Fitting an antibody to a helical surface of a bacterial lysozyme

The site on this bacterial lysozyme poses a problem of mixed chemistry. Leucines, an isoleucine and a phenylalanine share a surface of helices and loops with acidic, basic and neutral polar groups, as well as glycines that offer only backbone. An antibody Fv must cover the nonpolar parts while compensating the polar groups for the water it displaces. All structures and outcomes here are computed rather than measured, with each mutation judged from the predicted interface.

Target sequence: MDYQPQYLVAEKLLRDHEGEVKNARGRHIAYKCPAGKITVGVGRNLEDLGLSDDEVSYLLKNDIKRVEQELKSNFSFYDRLNASRKAVLIDMCFNIGLPKILLFENMIQALEGGDFDRAADEMLDSRWAKQVGRRADRLSAIMRSES

Starting Fv: VH: DVQLQESGPSLVKPSQTLSLTCSVTGDSRKNGYVSWIRKFPGNRLEYMGYVTKNGETFYNPSLKSRISITRDTSKNQYYLDLNSVTTEDTATYYCANSGGKYWGQGTLVTVSA VL: DIVLTQSPATLSVTPGNSVSLSCRASQSVGLSLHWYQQKSHESPRLLIKYASILASGIPSRFSGSGSGTDFTLSINSVETEDFGMYFCQQRATDNHTFGGGTKLEIK

Folding the sequences together gives this model.
Amino acid sequence: MDYQPQYLVAEKLLRDHEGEVKNARGRHIAYKCPAGKITVGVGRNLEDLGLSDDEVSYLLKNDIKRVEQELKSNFSFYDRLNASRKAVLIDMCFNIGLPKILLFENMIQALEGGDFDRAADEMLDSRWAKQVGRRADRLSAIMRSES
Amino acid sequence: DVQLQESGPSLVKPSQTLSLTCSVTGDSRKNGYVSWIRKFPGNRLEYMGYVTKNGETFYNPSLKSRISITRDTSKNQYYLDLNSVTTEDTATYYCANSGGKYWGQGTLVTVSA
Amino acid sequence: DIVLTQSPATLSVTPGNSVSLSCRASQSVGLSLHWYQQKSHESPRLLIKYASILASGIPSRFSGSGSGTDFTLSINSVETEDFGMYFCQQRATDNHTFGGGTKLEIK
């Protein structure tokens, strides 16, 4: 981060003047500014200013890390998966959330046993697969592959 | 559905090896891995370890030098060997699937001179 | 290893009343906390998987809640068939440790 003394002062002033809206867990949530625009954080107008590519990439990186930590915390087999299969689970968990992943009983049992062909079959034998179509086909193919 | 059943001796002398077999019938593809668990007198459960379909194992560190868990895929059988037993190894021994839905009936093994 | 502490050790209840059993983990297990019932001379029976998912065939009077380190098994309107031992198990690590159990007995 470039050193700019006016940025340090401005940051302090903006945090004080613009305010923030957080939920009970201290997470920044969307709110409406006085002009009625959807806003987040320290005065970021999402409707008119939006997000830059760099900001989107930063958020995505953080979301991937959060999802991966959820998977690691719940599945002792996770660290034994290759990178491609880890990415499959991250994509699924990002899409439907950990609570719905936990309902994939047969897929989880196959993953626990290292039976990746069966895990792919169980991914396709689901309501999720019917709803997302080609996404499930692609992810199951990656799960089945050895590389 | 899956059915698991333990078999082996009910009495083993101290210093010998305790050897048990878990026979799996039904849709064995629903096992994931097979675990061994034992229940001591006084209702304490101890996880002993597992073996996966690919032959990967985990052993409880408290048993690591004495325990071996193996399998025979052609017979759909899983084996527990516990070496150098003492009277403290007296317990009911169970095999179970990875999800914990299916358990064998358990077999009581007494270690006594 | 993750230590699971169950409380109380024994819980006496009159059929028809509701109870809650506690399981506390020495470190976070996420949602990978599972509950079993074991009656005399029987194998353990899975009740709840992943903290709150009711296992197939288990009556809806059983429910689970919690995440991380603090977990609760609740039985709404205890029936006579519910008396026995209750164990929690974590499967977040390869050593799938169990709690010490809670005995549910008739008052």
């Amino acid at each position: 981060m470039d050193y700019q003394p006016q940025y340090l002062v401005a940051e302090k002033l903006l945090r004080d003047h613009e305010g923030e809206v957080k939920n009970a867990r201290g997470r920044h949530i969307a709110y409406k500014c006085p002009a009625g625009k959807i806003t987040v954080g320290v005065g970021r107008n999402l409707e008119d200013l939006g997000l830059s590519d760099d900001e989107v990439s930063y958020l995505l990186k953080n979301d991937i890390k959060r999802v991966e930590q959820e998977l690691k915390s719940n599945f002792s087999f996770y660290d034994r998966l290759n990178a491609s299969r880890k990415a499959v689970l991250i994509d699924m968990c990002f899409n439907i959330g950990l609570p719905k992943i936990l309902l994939f009983e047969n897929m989880i049992q196959a993953l626990e046993g290292g039976d990746f062909d069966r895990a792919a079959d169980e991914m396709l034998d689901s309501r999720w697969a019917k709803q997302v179509g080609r996404r499930a086909d692609r992810l199951s193919a990656i799960m089945r592959s050895e590389s | 559905d899956v059915q698991l059943q333990e078999s082996g001796p009910s009495l083993v002398k101290p210093s010998q090896t305790l050897s048990l077999t878990c026979s799996v019938t039904g849709d064995s593809r629903k096992n994931g891995y097979v675990s061994w668990i034992r229940k001591f007198p006084g209702n304490r459960l101890e996880y002993m370890g597992y073996v996966t379909k690919n032959g990967e194992t985990f052993y409880n560190p408290s048993l690591k030098s004495r325990i071996s868990i193996t399998r025979d895929t052609s017979k759909n059988q899983y084996y527990l060997d516990l070496n150098s037993v003492t009277t403290e190894d007296t317990a009911t021994y169970y095999c179970a699937n990875s999800g914990g839905k299916y358990w064998g009936q358990g077999t009581l093994v007494t270690v006594s001179a | 290893d993750i230590v699971l502490t169950q409380s109380p050790a024994t819980l006496s209840v009159t059929p028809g009343n509701s109870v809650s059993l506690s399981c506390r983990a020495s470190q976070s297990v996420g949602l990978s906390l599972h509950w079993y019932q074991q009656k005399s001379h029987e194998s353990p029976r899975l009740l709840i998987k992943y903290a709150s998912i009711l296992a197939s065939g288990i009556p809806s009077r059983f429910s689970g809640s919690g995440s991380g380190t603090d977990f609760t098994l609740s039985i709404n309107s205890v029936e006579t068939e519910d008396f026995g031992m209750y164990f929690c198990q974590q499967r977040a690590t390869d050593n799938h440790t169990f709690g010490g159990g809670t005995k549910l007995e008739i008052k």

Numbering runs sequentially along each chain and follows no antibody scheme. In the starting model, the heavy chain meets target R80 and the stretch from E112 to R118, while the light chain covers target N74 to S76, L102 and L103 and pairs with the charges of R80 and E105. Each trial mutates the template, the best design so far, which is initially the starting Fv.

1. The first trial combines S to R at heavy-chain position 98 with Y to L at light-chain position 50, and it would seem to leave predicted affinity far lower. In the template, heavy-chain S98 in CDR-H3 hydrogen-bonds to target E112, and light-chain Y50 in CDR-L2 rests against target F75 and L102. The variant cannot be placed reliably, so its contacts are unknown. Arginine may crowd the serine's space, or leucine may fail to replace the aromatic ring.

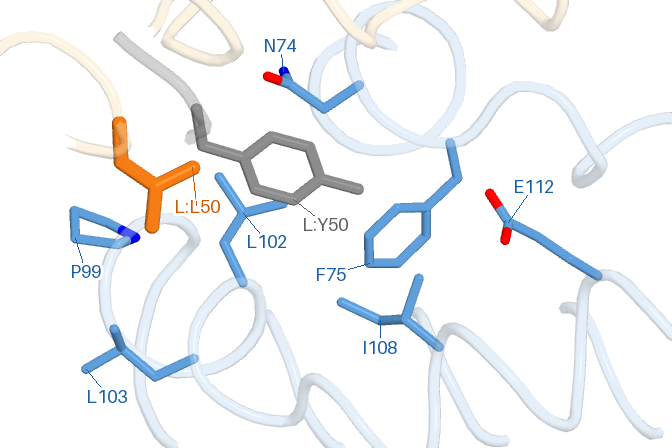
Y to L at light-chain position 50, with the old side chain gray, the new one orange and target residues, including F75 and L102, blue. Only one of the repeated predictions is pictured each time, with dashes for its possible hydrogen bonds; the text follows the consensus of the predictions, so the two can differ.

2. With S to R at heavy-chain position 98 and L to G at light-chain position 31, modelled engagement of the target wanes sharply. Light-chain L31 in CDR-L1 ordinarily touches target L102 and hydrogen-bonds through its backbone to target N74. Glycine removes the nonpolar side chain and may loosen the loop, but again no dependable complex emerges. Suspicion falls on the arginine common to both trials, although neither tests it alone.

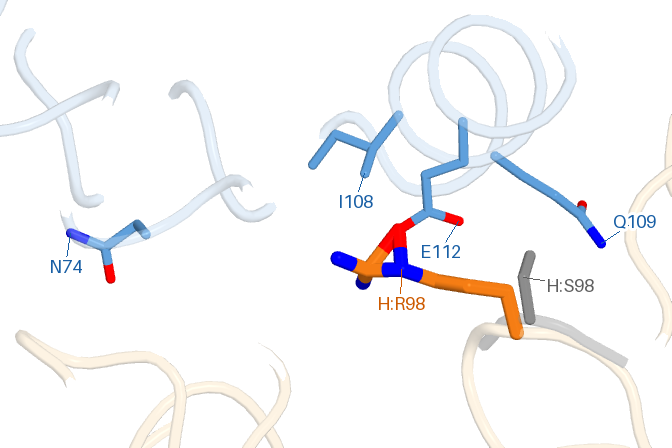
S to R at heavy-chain position 98, shown with target I108, Q109 and E112.

3. Under Y to Q at heavy-chain position 33, the interface is expected to become neither stronger nor weaker. The CDR-H1 tyrosine lies against target E112, whereas glutamine only grazes E112 and R80. Elsewhere, heavy-chain K30 gains a hydrogen bond to target N106, and heavy-chain N54 loses its hold on target G114. These changes may offset each other, and the template keeps its tyrosine.

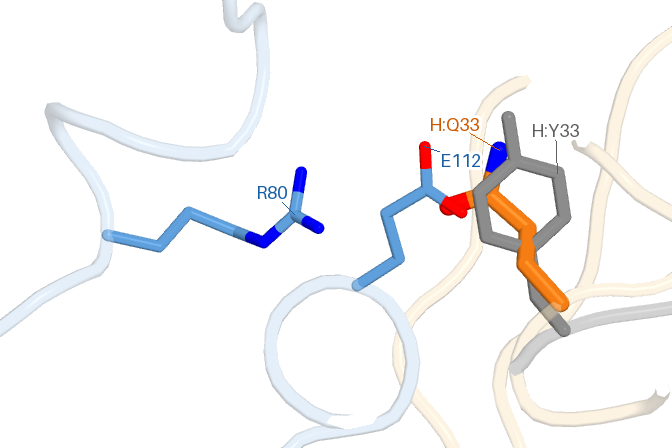
Y to Q at heavy-chain position 33, shown with target R80 and E112.

4. The predicted effect of S to E at heavy-chain position 98 with Y to R at light-chain position 50 is severely detrimental to binding. No trustworthy arrangement is found, so any explanation rests on the old contacts. Glutamate would put a negative charge beside target E112, and arginine would bring a charge to the nonpolar target F75 and L102. Either could account for the loss.

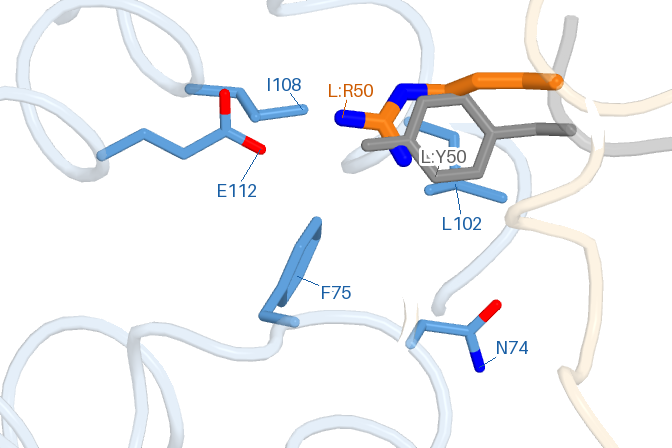
Y to R at light-chain position 50, shown with target F75, L102 and I108.

5. It would seem that R to E at heavy-chain position 29 with D to H at light-chain position 94 leaves predicted affinity about where it was. Heavy-chain R29 contacts target R118, while the glutamate finds no lasting partner. Light-chain D94 in CDR-L3 hydrogen-bonds to target S76 and forms a salt bridge with target R80, while histidine simply leans on S76. New heavy-chain contacts with target R80 and G113 may compensate. Neither mutation is kept.

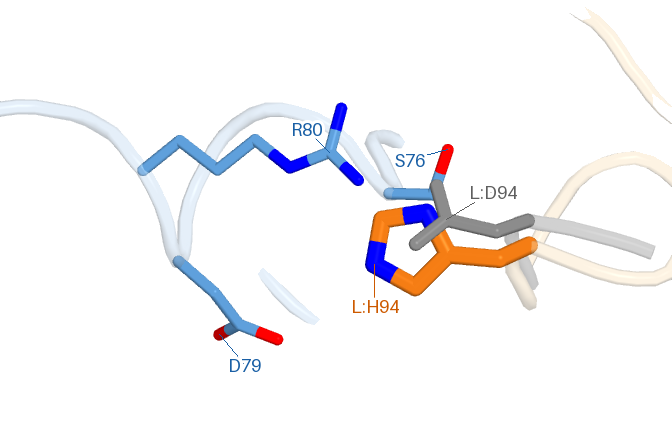
D to H at light-chain position 94, shown with target S76, D79 and R80.

6. With G to A at light-chain position 30, modelled engagement of the target intensifies. The CDR-L1 glycine scarcely reaches target S73 and N74, but alanine settles against S73. Its methyl group probably fills a small gap and may also restrain the loop. This single mutation earns the credit, even though heavy-chain N54 loses its packing against target G114, and the alanine enters the template.

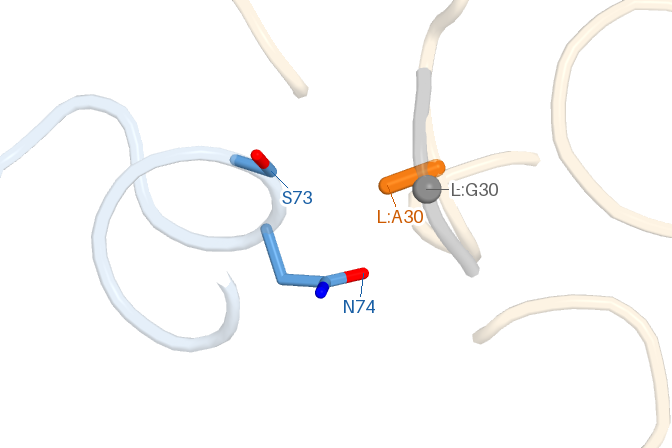
G to A at light-chain position 30, shown with target S73 and N74.

7. Under T to D at heavy-chain position 52 and H to K at light-chain position 96, the interface is expected to become stronger. The CDR-H2 aspartate sits against target G113, as threonine does. The CDR-L3 lysine hydrogen-bonds to target S76, which histidine only brushes. Elsewhere, light-chain R91 gains a salt bridge to target E112 and heavy-chain K53 recovers a backbone hydrogen bond to target G113, while heavy-chain E56 loses its bridge to target R80. The benefit may therefore be partly indirect, and both mutations are carried forward.

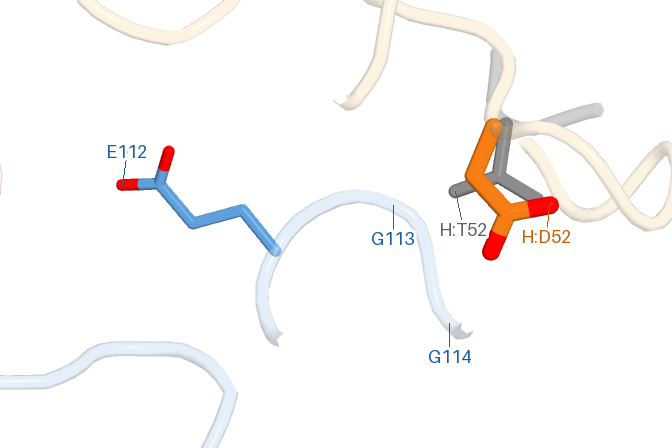
T to D at heavy-chain position 52, shown with target E112, G113 and G114.

8. The computed effect of Y to W at heavy-chain position 50 on binding is neutral. Tyrosine hydrogen-bonds to target R80, whereas tryptophan lies against it. Contact with the broader ring plausibly repays the loss of the hydroxyl group, so two different interactions serve about equally well. The template is unchanged.

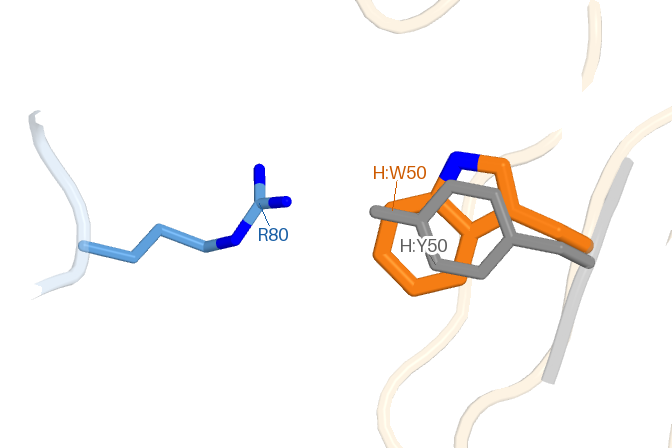
Y to W at heavy-chain position 50, shown with target R80.

9. It would seem that Y to R at heavy-chain position 33 with K to D at heavy-chain position 53 leaves predicted affinity lower. The arginine retains the tyrosine's contact with target E112 and adds a hydrogen bond to its backbone, but comes close to the positive target R80. The aspartate keeps the backbone bond to target G113, yet replaces a salt bridge to target D115 with a meeting of negative charges. Repulsion at either place could outweigh the relief of removing the lysine from near target R118.

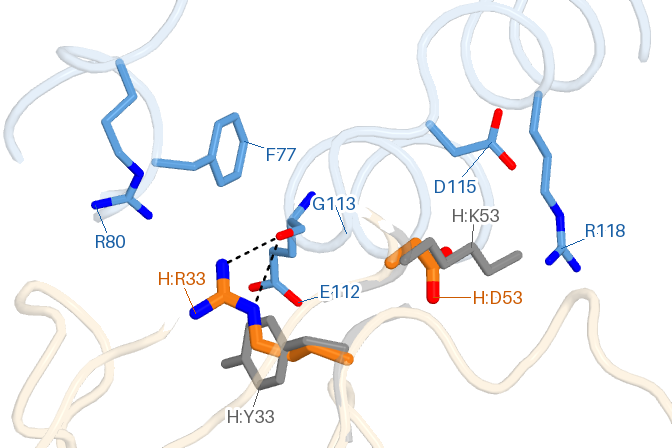
Y to R at heavy-chain position 33 and K to D at heavy-chain position 53, shown with target R80, E112, G113 and D115.

10. With G to L at heavy-chain position 99 and A to M at light-chain position 30, modelled engagement wanes. The CDR-H3 glycine hardly meets target Q109 and E112, while leucine presses on E105 and Q109. Methionine extends beyond the alanine's contact with target S73 to reach E70, N74 and L98. These broader contacts do not explain the loss, though strain from the larger residues is possible. The template keeps glycine and alanine.

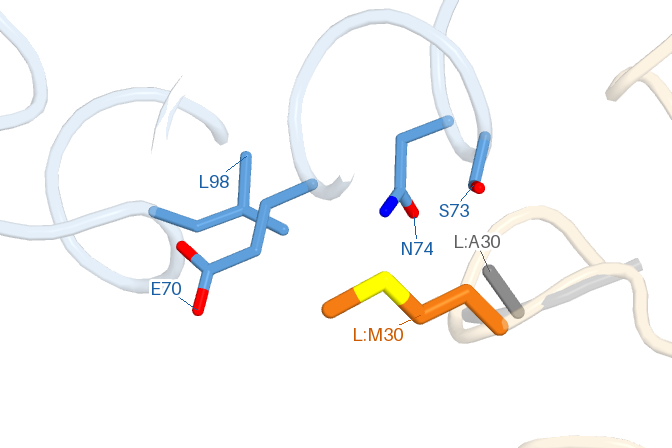
A to M at light-chain position 30, shown with target E70, S73, N74 and L98.

11. Under K to P at light-chain position 49 and R to E at light-chain position 91, the interface is expected to become much weaker. Proline gives up the framework lysine's salt bridge to target E105. Glutamate turns the arginine's bridge to target E112 into a confrontation of like charges. Hydrogen bonds from heavy-chain S98 to target E112 and from light-chain K96 to target S76 also disappear. Lost charge complementarity is a likely cause, although proline could also distort the framework.

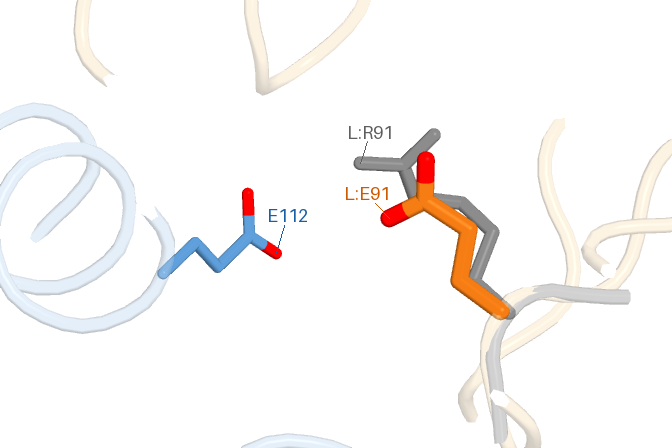
R to E at light-chain position 91, shown with target E112.

12. The predicted effect of S to I at heavy-chain position 98 with K to R at light-chain position 49 is favorable to binding. Isoleucine forfeits the serine's hydrogen bond but fits against both target E112 and G113. Arginine trades the lysine's salt bridge for packing against target E105 and a hydrogen bond to the backbone of target L102. Heavy-chain Y33 shifts from target E112 to Q109, A110 and G113, and light-chain K96 loses its bond to target S76. Both mutations join the template, with their separate contributions unknown. Heavy-chain position 98 evidently has room for more than serine, so any harm from arginine or glutamate there may reflect charge or length.

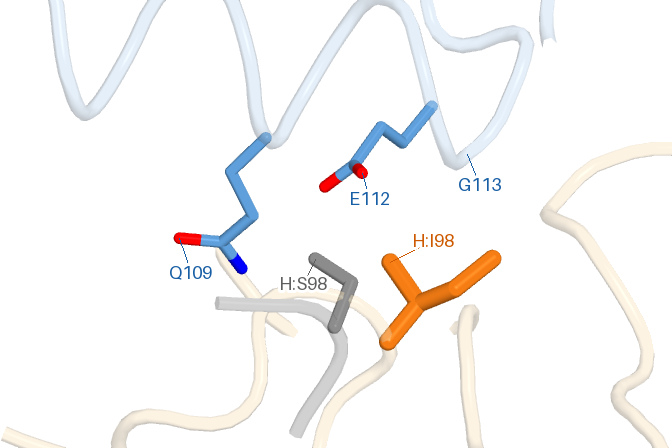
S to I at heavy-chain position 98, shown with target Q109, E112 and G113.

13. It would seem that S to T at heavy-chain position 28 with K to I at heavy-chain position 53 leaves predicted affinity essentially unchanged. Neither serine nor threonine holds a contact with the target. Isoleucine loses the salt bridge to target D115, but preserves the backbone bond to G113 and lies along G114 and D115. Heavy-chain R29 gains a bridge to target E122, perhaps in compensation. A positive charge at heavy-chain position 53 thus appears dispensable, though the template retains it.

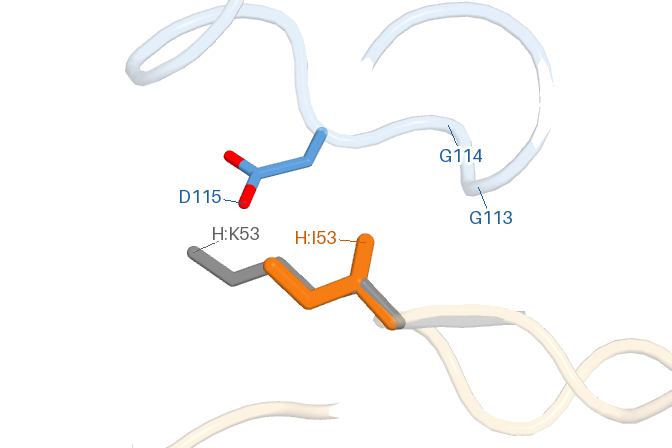
K to I at heavy-chain position 53, shown with target G113, G114 and D115.

14. With G to H at heavy-chain position 99 and S to R at light-chain position 32, modelled engagement wanes steeply. Light-chain S32 in CDR-L1 fits closely against target N74, hydrogen-bonding through both backbone and side chain, while heavy-chain G99 skims target Q109 and E112. The variant has no credible binding geometry. Both mutations replace a small residue with a large one, so crowding at either position is plausible.

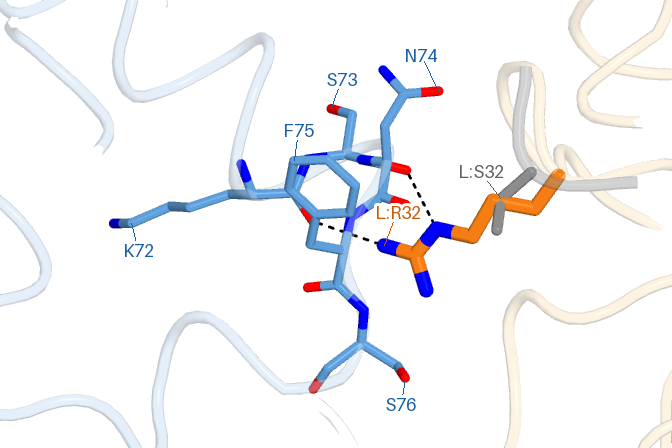
S to R at light-chain position 32, shown with target S73, N74 and F75.

15. Under S to L at light-chain position 32 alone, the interface is expected to become far weaker. The Fv again cannot be positioned with confidence, and here a single mutation is responsible. Leucine lacks the hydroxyl that bonds to the backbone of target N74, and it needs more room. A tight, polar niche would explain this result and would also fit the result with arginine.

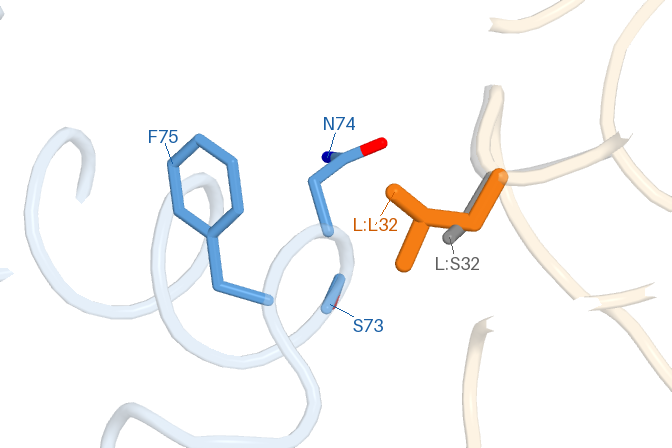
S to L at light-chain position 32, shown with target S73, N74 and F75.

The best design is the template from trial 12, which carries heavy-chain D52 and I98 and light-chain A30, R49 and K96. Its interface is modelled with confidence, and it is predicted to bind far better than the starting Fv.

Final Fv: VH: DVQLQESGPSLVKPSQTLSLTCSVTGDSRKNGYVSWIRKFPGNRLEYMGYVDKNGETFYNPSLKSRISITRDTSKNQYYLDLNSVTTEDTATYYCANIGGKYWGQGTLVTVSA VL: DIVLTQSPATLSVTPGNSVSLSCRASQSVALSLHWYQQKSHESPRLLIRYASILASGIPSRFSGSGSGTDFTLSINSVETEDFGMYFCQQRATDNKTFGGGTKLEIK

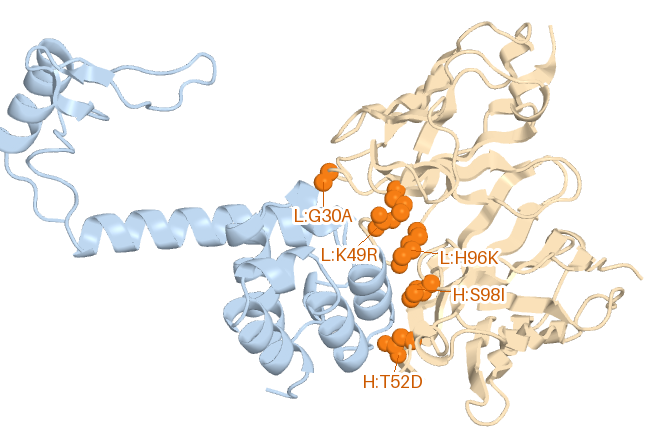
The whole final complex, with the target pale blue, the Fv pale orange and the side chains that differ from the start as orange spheres.

The predictions favor small residues opposite target S73 and N74: alanine at light-chain position 30 and serine at position 32, the preferences best supported by single mutations. The nonpolar patch of target F75, L102, L103 and I108 is covered by the aromatic and aliphatic side chains of light-chain Y50, L31 and I53. At its edge, the favored design sets light-chain R49 against target E105 and the L102 backbone. Target E112 takes its countercharge from light-chain R91 and uncharged packing from heavy-chain I98.

Around target G113 to D115, the models favor backbone hydrogen bonds and close packing from heavy-chain positions 52 to 54, with heavy-chain Y33 bonding to target D115 and R118. There is some latitude here, as there is among the partners of target R80. The clearest thing to avoid is bulk at light-chain position 32. On the less certain evidence of paired mutations, the predictions also disfavor charged residues at heavy-chain position 98, large ones at heavy-chain position 99, loss of the ring at light-chain position 50, and like charges beside target R80, E112 or D115.